The target is a helix-turn-helix protein from Actinomycetes.

Target sequence: MNEQTGRPVLIFDAVAFDAAVKERGYETQADKAGFLGVSRASYSKVTRGLEQPSPKFIAAVLIKLSDPDSPDSLNRFFKAEIR

Starting antibody Fv: VH: EVQLVESGGGLVQPGGSLRLSCAASGFTFRRNVMNWVRQAPGKGLEWVGEIINNAGTDTTHYAESVKGRFTISRDDSKNSLYLQMNSLKTEDTAVYYCAREYRDYDSSGEGHIVLDPWGQGTTVTVSS VL: DIVMTQTPLSLSVTPGQPASISCKSSQSFNSEDDERTLNWVLQKPGQSPQRLIYEVSKRDSGVPDRFSGSGSGTDFTLKISRVEAEDVGVYYCMQDIETITFGQGTKLEIK

Folding the sequences together gives this model.
């Protein structure tokens, strides 16, 4: 049996995101969801691995945490996996 | 068939400790969100806590009533979820359930979040 | 934490009559995603809890169509169009926007 195909998924690295926004005062899930402009439920489900981050979710992270000194935000906050 | 079976309940004195187990079968255990929920005699359901996996790291969250006293863990090699209960109080007397939380897909491919199945429960009695 | 408040806490119904259970949240469900975490759970006497309604209004497999759910914002309702003897038990609303919380439960009995 070859390494059979699972589904490609994108995993949001909530630990890395928390570290990046804590200095800005965003600590609760409600604050972090508000910062990204997404629902509390969506933020919670994405961090728990129960929901894939939507294109809107991904775009919000990349735009709001854009940093000229750290241009590779996608790899900083997201991990691709086969599941 | 997906199944959850709790065990380890019993009689313990206030201030004591007890460890509950939840044996899982029929699904890929390590990727699921697992919850503990309890029900005191004659009372309603109360969420106790969860264990999740975020980008390879297990994290836990707890109800305020148990924070600092209870610890949720799991052993993926044994498909088992655990609840370590320390500094037990009489108000911790309850039936304890484990429950799986996962994304289910309907026939159209639309996903929705379910809390299912629940185990049969294990009874903890904290009494002098 | 989001507090879910059910009314009534106890309901005694003549068979064949309707029943209605209200669930009000302490915080508004501000999006469809938030509302989709609203479930109803039934615990029949001597049994583990089981899901009845998910995503506000969708019946779980095997749930009779006399059960219906509705609501939005802070106000959610479970209705049973004609209560039958097998409907006895305790009904809970629950939400999982950030963490799970349950309503207090509504005990349904037959007169």
């Amino acid at each position: 049996m070859n390494e059979q195909t699972g589904r490609p998924v994108l995993i949001f690295d909530a630990v890395a995101f928390d570290a990046a926004v804590k200095e800005r005062g965003y600590e609760t899930q409600a604050d972090k969801a508000g910062f990204l402009g997404v629902s509390r439920a969506s933020y919670s489900k994405v961090t728990r691995g129960l929901e894939q981050p939507s294109p809107k979710f991904i775009a919000a992270v990349l735009i709001k945490l854009s940093d000229p000194d750290s241009p590779d935000s996608l790899n900083r906050f997201f991990k691709a996996e086969i599941r | 068939e997906v199944q959850l079976v709790e065990s380890g309940g019993g009689l313990v004195q206030p201030g004591g400790s007890l460890r509950l187990s939840c044996a899982a079968s029929g699904f890929t255990f390590r990727r699921n969100v697992m919850n503990w929920v309890r029900q005191a005699p004659g009372k309603g359901l109360e969420w106790v806590g969860e264990i999740i996996n975020n980008a390879g790291t297990d994290t836990t969250h707890y109800a305020e009533s148990v924070k600092g006293r209870f610890t949720i863990s799991r052993d993926d090699s044994k498909n088992s979820l655990y609840l370590q209960m320390n500094s037990l109080k009489t108000e911790d007397t309850a039936v304890y359930y484990c429950a799986r939380e996962y994304r289910d897909y309907d026939s159209s491919g639309e996903g929705h979040i379910v809390l299912d199945p629940w185990g049969q429960g294990t009874t903890v009695t904290v009494s002098s | 934490d989001i507090v879910m408040t059910q009314t009534p806490l106890s309901l005694s119904v003549t068979p064949g009559q309707p029943a209605s259970i209200s669930c009000k949240s302490s915080q508004s469900f501000n999006s469809e995603d938030d509302e989709r975490t609203l479930n109803w759970v039934l615990q029949k006497p001597g049994q583990s809890p089981q899901r009845l309604i998910y995503e506000v209004s969708k019946r779980d497999s095997g749930v009779p169509d006399r059960f219906s759910g509705s609501g939005s914002g802070t106000d959610f309702t479970l209705k049973i169009s004609r209560v039958e003897a097998e409907d006895v038990g305790v009904y809970y609303c629950m939400q999982d926007i950030e963490t799970i919380t349950f309503g207090q439960g509504t005990k349904l009995e037959i007169k």

The structures and the effects on binding are all computed, and none has been tested by experiment.

## Variant 1: heavy-chain I113V

We begin in CDR-H3 with heavy-chain I113V, numbering each chain sequentially. Predicted affinity is essentially unchanged. The isoleucine rests against target K45 and L50, whereas valine, one carbon smaller, finds no lasting contact. Apparently that packing can be lost at little cost. The starting design remains our incumbent, the best design so far and the one we build on.

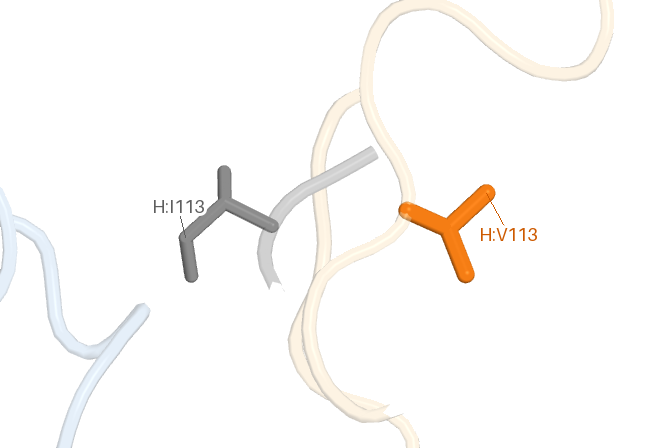
Heavy-chain I113V, with the old binder overlaid on the new pose and no target residue near enough to draw; close-ups show old side chains in gray, new ones in orange and target residues in blue. Throughout, dashed lines are the polar contacts of just the one model drawn; the text follows the consensus of the predictions, so the two can differ.

## Variant 2: heavy-chain Y102F and I113V

Now take the same mutation together with heavy-chain Y102F, also in CDR-H3. The modelled interface improves, and both mutations enter the incumbent.

Y102 only grazes target L50. Phenylalanine, the same ring without its hydroxyl, grazes target N2 as well, and this time V113 holds on to target K45 and L50. Since I113V alone is neutral, we can infer that Y102F matters, by itself or in partnership with the valine. These faint contacts do not tell us why.

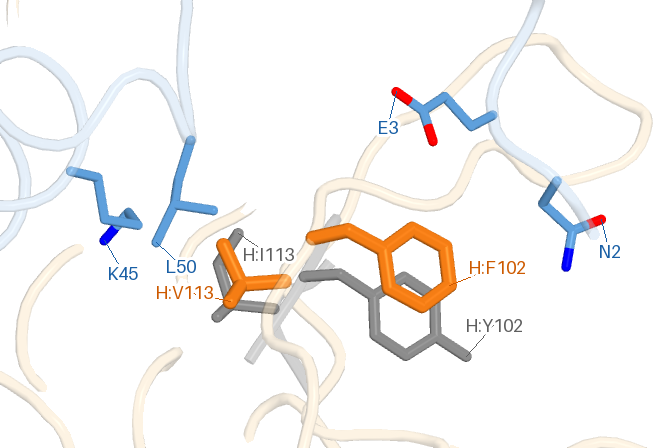
Heavy-chain Y102F and I113V with target N2, E3, K45 and L50.

## Variant 3: heavy-chain V33E

With heavy-chain V33E, in CDR-H1, predicted affinity falls. Valine lies against target R48 and L50, and glutamate exchanges that packing for a salt bridge to R48. But look at the neighbors. Heavy-chain E50 loses its own bridge to R48, and light-chain E98 loses a backbone hydrogen bond to target S44, although light-chain D34 gains a bridge to target R40. The new acid seems to displace an existing partner while giving up nonpolar contact. We keep the valine.

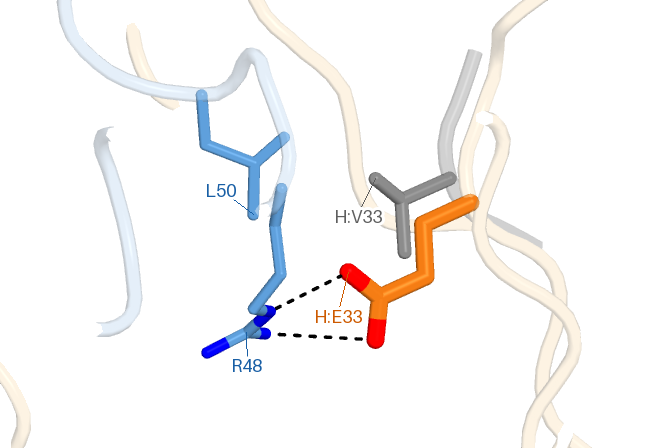
Heavy-chain V33E beside target R48 and L50.

## Variant 4: light-chain S28Y

Over in CDR-L1, light-chain S28Y is expected to reduce affinity. Serine and tyrosine each merely brush target R40, so the ring adds little locally. Farther away, heavy-chain Y105 gains contacts with target R7, V9 and R83, while heavy-chain N54 loses its hydrogen bond and packing with target A14. That loss may be the cost, though its link to this mutation is unclear. The incumbent stands.

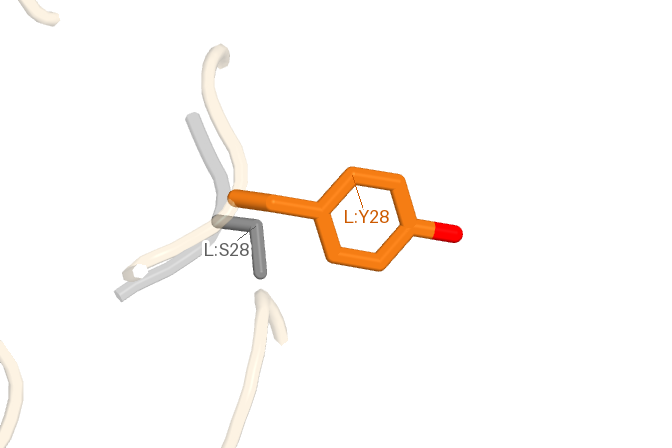
Light-chain S28Y, with no target residue close enough to show.

## Variant 5: heavy-chain Y105H

Back in CDR-H3, heavy-chain Y105H leaves predicted affinity about where it is. Although Y105 hydrogen-bonds to target R7 in the starting design, it has no stable partner in the incumbent, and neither does histidine. Exchanging one unengaged ring for another plausibly matters little, and tyrosine stays.

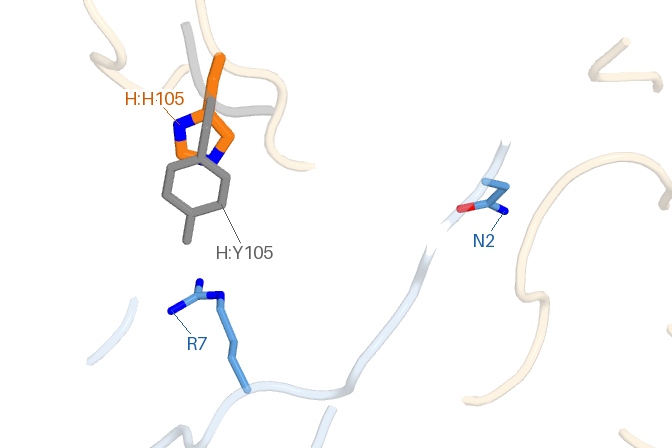
Heavy-chain Y105H with target N2 and R7.

## Variant 6: heavy-chain I52Y

Next comes heavy-chain I52Y, in CDR-H2. Predicted affinity rises sharply, giving us a new incumbent.

Both side chains sit against target R48, so why the difference? An aromatic ring offers arginine's flat, positively charged group a broad face and a cation–π attraction that isoleucine cannot supply. That is a reasonable explanation, though only an inference. Heavy-chain R31 also gains a hydrogen bond to the backbone of target I82.

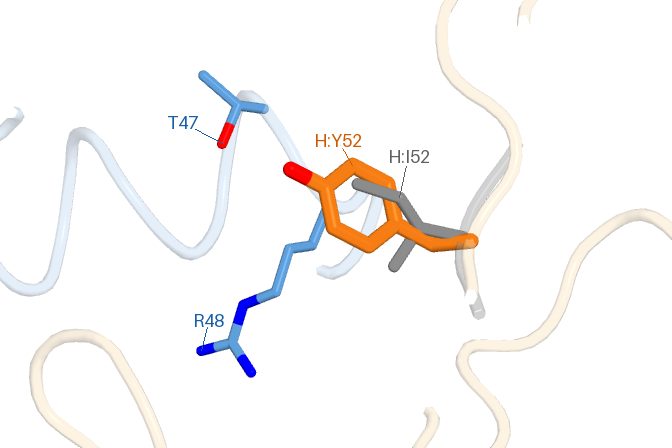
Heavy-chain I52Y next to target T47 and R48.

## Variant 7: light-chain I97T and E98D

Here CDR-L3 carries light-chain I97T and E98D, and the predicted effect is neutral. Threonine keeps isoleucine's contact with target R40 but lets go of A41. Aspartate stays against target Q29, adding a hydrogen bond to it and a salt bridge to R48. Meanwhile, heavy-chain R31 loses its bond to target I82, and heavy-chain R103 its packing against target L50. Gains and losses may simply cancel. Neither mutation is carried forward.

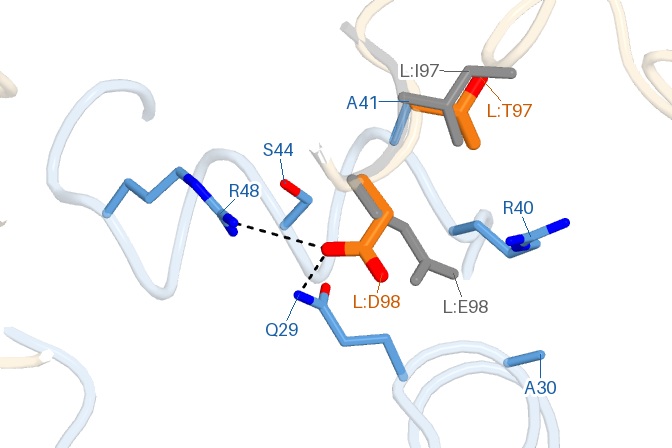
Light-chain I97T and E98D among target Q29, A30, R40, A41, S44 and R48.

## Variant 8: heavy-chain N54R and A55I

When CDR-H2 takes heavy-chain N54R and A55I, the modelled interface deteriorates. Notice what N54 does in the incumbent: its small amide hydrogen-bonds to the target backbone at F12, A14 and T47. Arginine gives this up, lying against target I11, R48 and G49 with its charge near the similarly charged R83.

At heavy-chain position 55, isoleucine keeps contact with target D13 and K79 and adds I11, but the backbone hydrogen bond to K79 disappears. Lost hydrogen bonds and repulsion are likely causes, though we cannot divide the blame between the mutations. We keep neither.

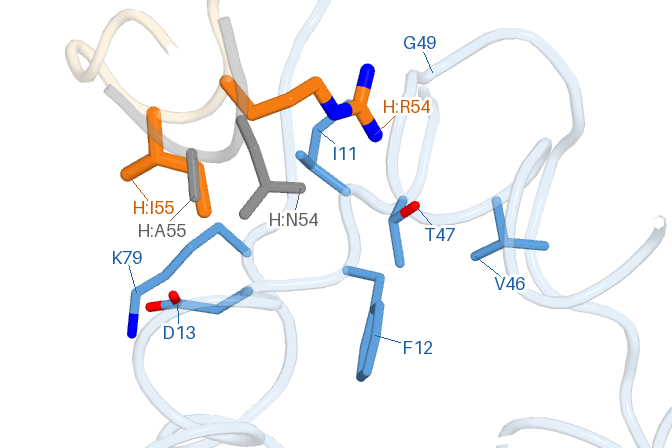
Heavy-chain N54R and A55I with target residues including I11, F12, D13, T47 and K79.

## Variant 9: heavy-chain F102L and light-chain T37A

This variant combines heavy-chain F102L in CDR-H3 with light-chain T37A in CDR-L1. Predicted affinity falls steeply. Position 102 just skims target L50 before and after, and position 37 trades a glancing contact with target A41 for one with K45. So the contacts do not explain the drop. Either original residue might support the shape of its loop, and both remain in the incumbent.

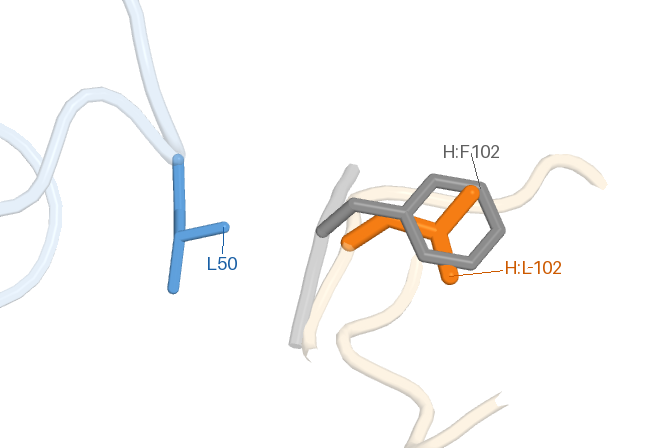
Heavy-chain F102L near target L50.

## Variant 10: heavy-chain V113D and light-chain D33H

For heavy-chain V113D in CDR-H3 with light-chain D33H in CDR-L1, the predicted effect is negative. The new aspartate preserves valine's packing with target K45 and L50 and forms a salt bridge to K45, as does light-chain D96. The histidine abandons D33's hydrogen bond and packing with target S39 and leans on S42 instead. Either mutation could be responsible, and the incumbent is unchanged.

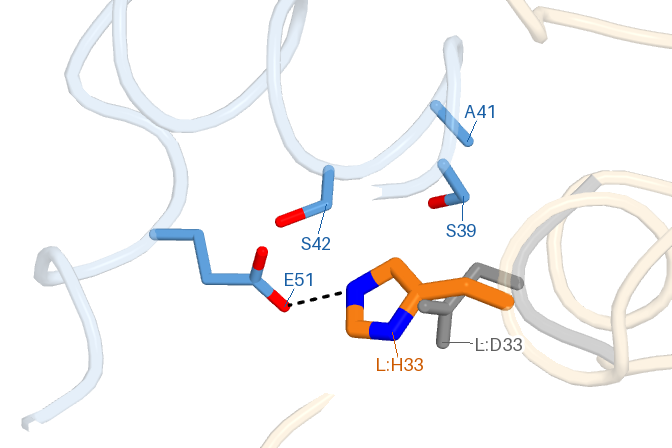
Light-chain D33H with target S39, A41, S42 and E51.

## Variant 11: heavy-chain V113D

What about heavy-chain V113D alone? It is expected to reduce affinity too, so valine stays. Aspartate again bridges to target K45, but here it loses contact with L50, and heavy-chain R103 loses its hydrogen bond to that leucine's backbone. A reading that fits both aspartate variants is that stripping water from a charge beside a nonpolar patch costs more than the salt bridge repays.

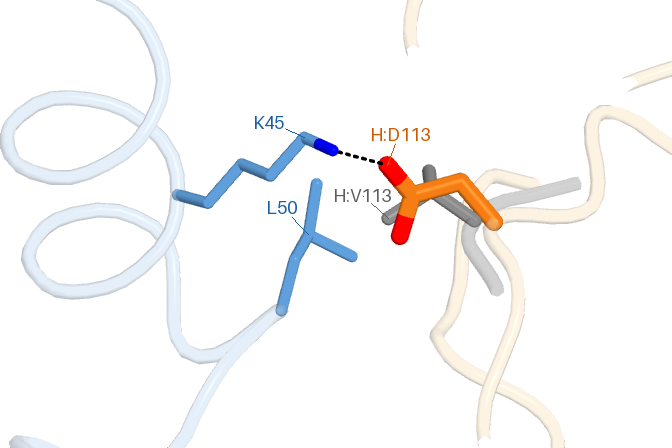
Heavy-chain V113D beside target K45 and L50.

## Variant 12: heavy-chain E50F and N54F

We return to CDR-H2 for heavy-chain E50F and N54F. The modelled interface deteriorates severely. F50 touches target R48 but cannot reproduce glutamate's salt bridge. F54 spreads across target I11, F12 and D13, without asparagine's hydrogen bonds to the backbone. Nonpolar contact appears to be a poor substitute for these polar interactions, although we cannot say how much each mutation costs. Both are set aside.

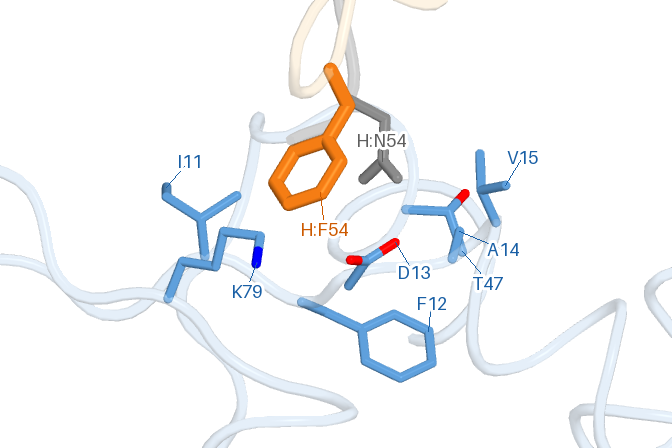
Heavy-chain N54F with target I11 through V15, T47 and K79.

## Variant 13: heavy-chain R31E and Y52E

Heavy-chain R31E in CDR-H1 and Y52E in CDR-H2 together have a strongly negative predicted effect. On charge alone, you might expect acids to suit target R83 and R48. Yet E31 rests against R83 and E52 against R48 without either forming a salt bridge. The repulsion between R31 and target R83 is gone, but so are R31's bond to target I82 and the ring at position 52. Variant 6 makes the missing ring a suspect, without proving it here. The incumbent holds.

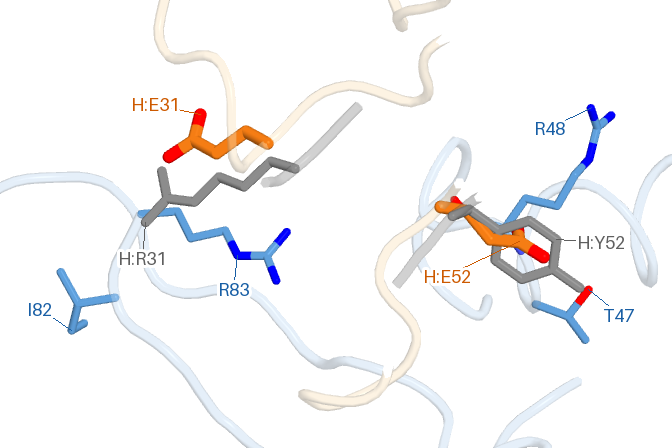
Heavy-chain R31E and Y52E with target T47, R48, I82 and R83.

## Variant 14: heavy-chain E101L

In CDR-H3, heavy-chain E101L is expected to enhance affinity, and it joins the incumbent. Glutamate bridges to target R48 and touches L50, while leucine keeps only the L50 contact. How can losing a salt bridge help? Target R48 still pairs with heavy-chain E50 and light-chain D96, so another acid may be dispensable, and leucine is a more natural neighbor for nonpolar L50. The gain comes even though heavy-chain R31 loses its bond to target I82.

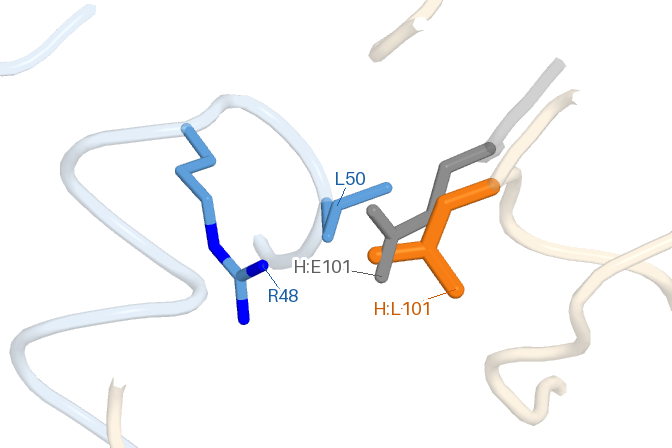
Heavy-chain E101L alongside target R48 and L50.

## Variant 15: heavy-chain N54K

With heavy-chain N54K, in CDR-H2, predicted affinity falls a long way. Lysine loses the bonds to the backbone of target F12, A14 and T47 and settles on no replacement. Neighboring heavy-chain A55 also comes away from target D13. Because this mutation stands alone, it is our clearest evidence for N54, whose short amide probably fits the backbone as a long, charged side chain cannot. We keep the asparagine.

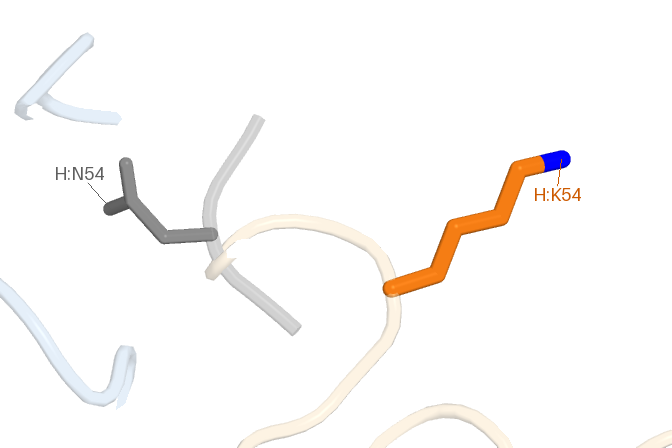
Heavy-chain N54K, with the old binder overlaid on the new pose and no target residue within drawing distance.

## The resulting design

Our best design carries heavy-chain I52Y, E101L, Y102F and I113V, with the light chain unchanged. Its interface is modelled with confidence, and its predicted affinity is far above that of the start.

Final sequence: VH: EVQLVESGGGLVQPGGSLRLSCAASGFTFRRNVMNWVRQAPGKGLEWVGEIYNNAGTDTTHYAESVKGRFTISRDDSKNSLYLQMNSLKTEDTAVYYCARLFRDYDSSGEGHVVLDPWGQGTTVTVSS VL: DIVMTQTPLSLSVTPGQPASISCKSSQSFNSEDDERTLNWVLQKPGQSPQRLIYEVSKRDSGVPDRFSGSGSGTDFTLKISRVEAEDVGVYYCMQDIETITFGQGTKLEIK

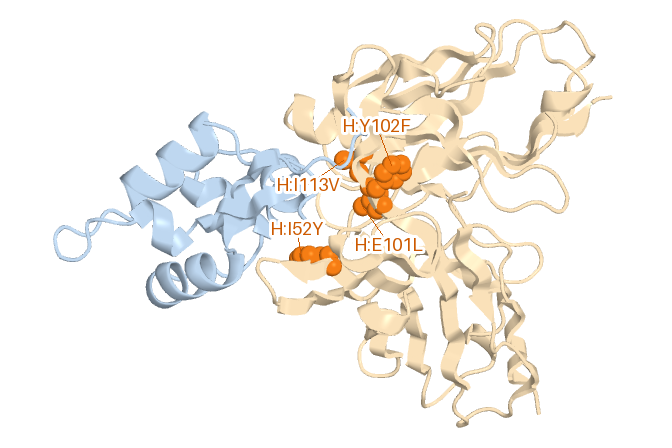
The whole complex, with the target in pale blue, the binder in pale orange and side chains that differ from the start as orange spheres.

So what does this target want? Around target R48, the predictions favor a tyrosine ring at heavy-chain position 52, accompanied by the acids heavy-chain E50 and light-chain D96. Around target L50, they favor nonpolar side chains, namely heavy-chain V33, L101 and V113, with F102 nearby. Against the target backbone at F12, A14 and T47, they favor the compact amide of heavy-chain N54. Light-chain D33, D34, I97 and E98 cover the target from S39 to S44, with some tolerance at 97 and 98.

The predictions argue against large side chains at heavy-chain 54 and against acids at heavy-chain 33 or 113, even when a salt bridge forms. They also counsel care with seemingly peripheral residues, such as light-chain S28. Although this surface is rich in positive charge, the models favor a few well-placed acids surrounded by aromatic and aliphatic packing.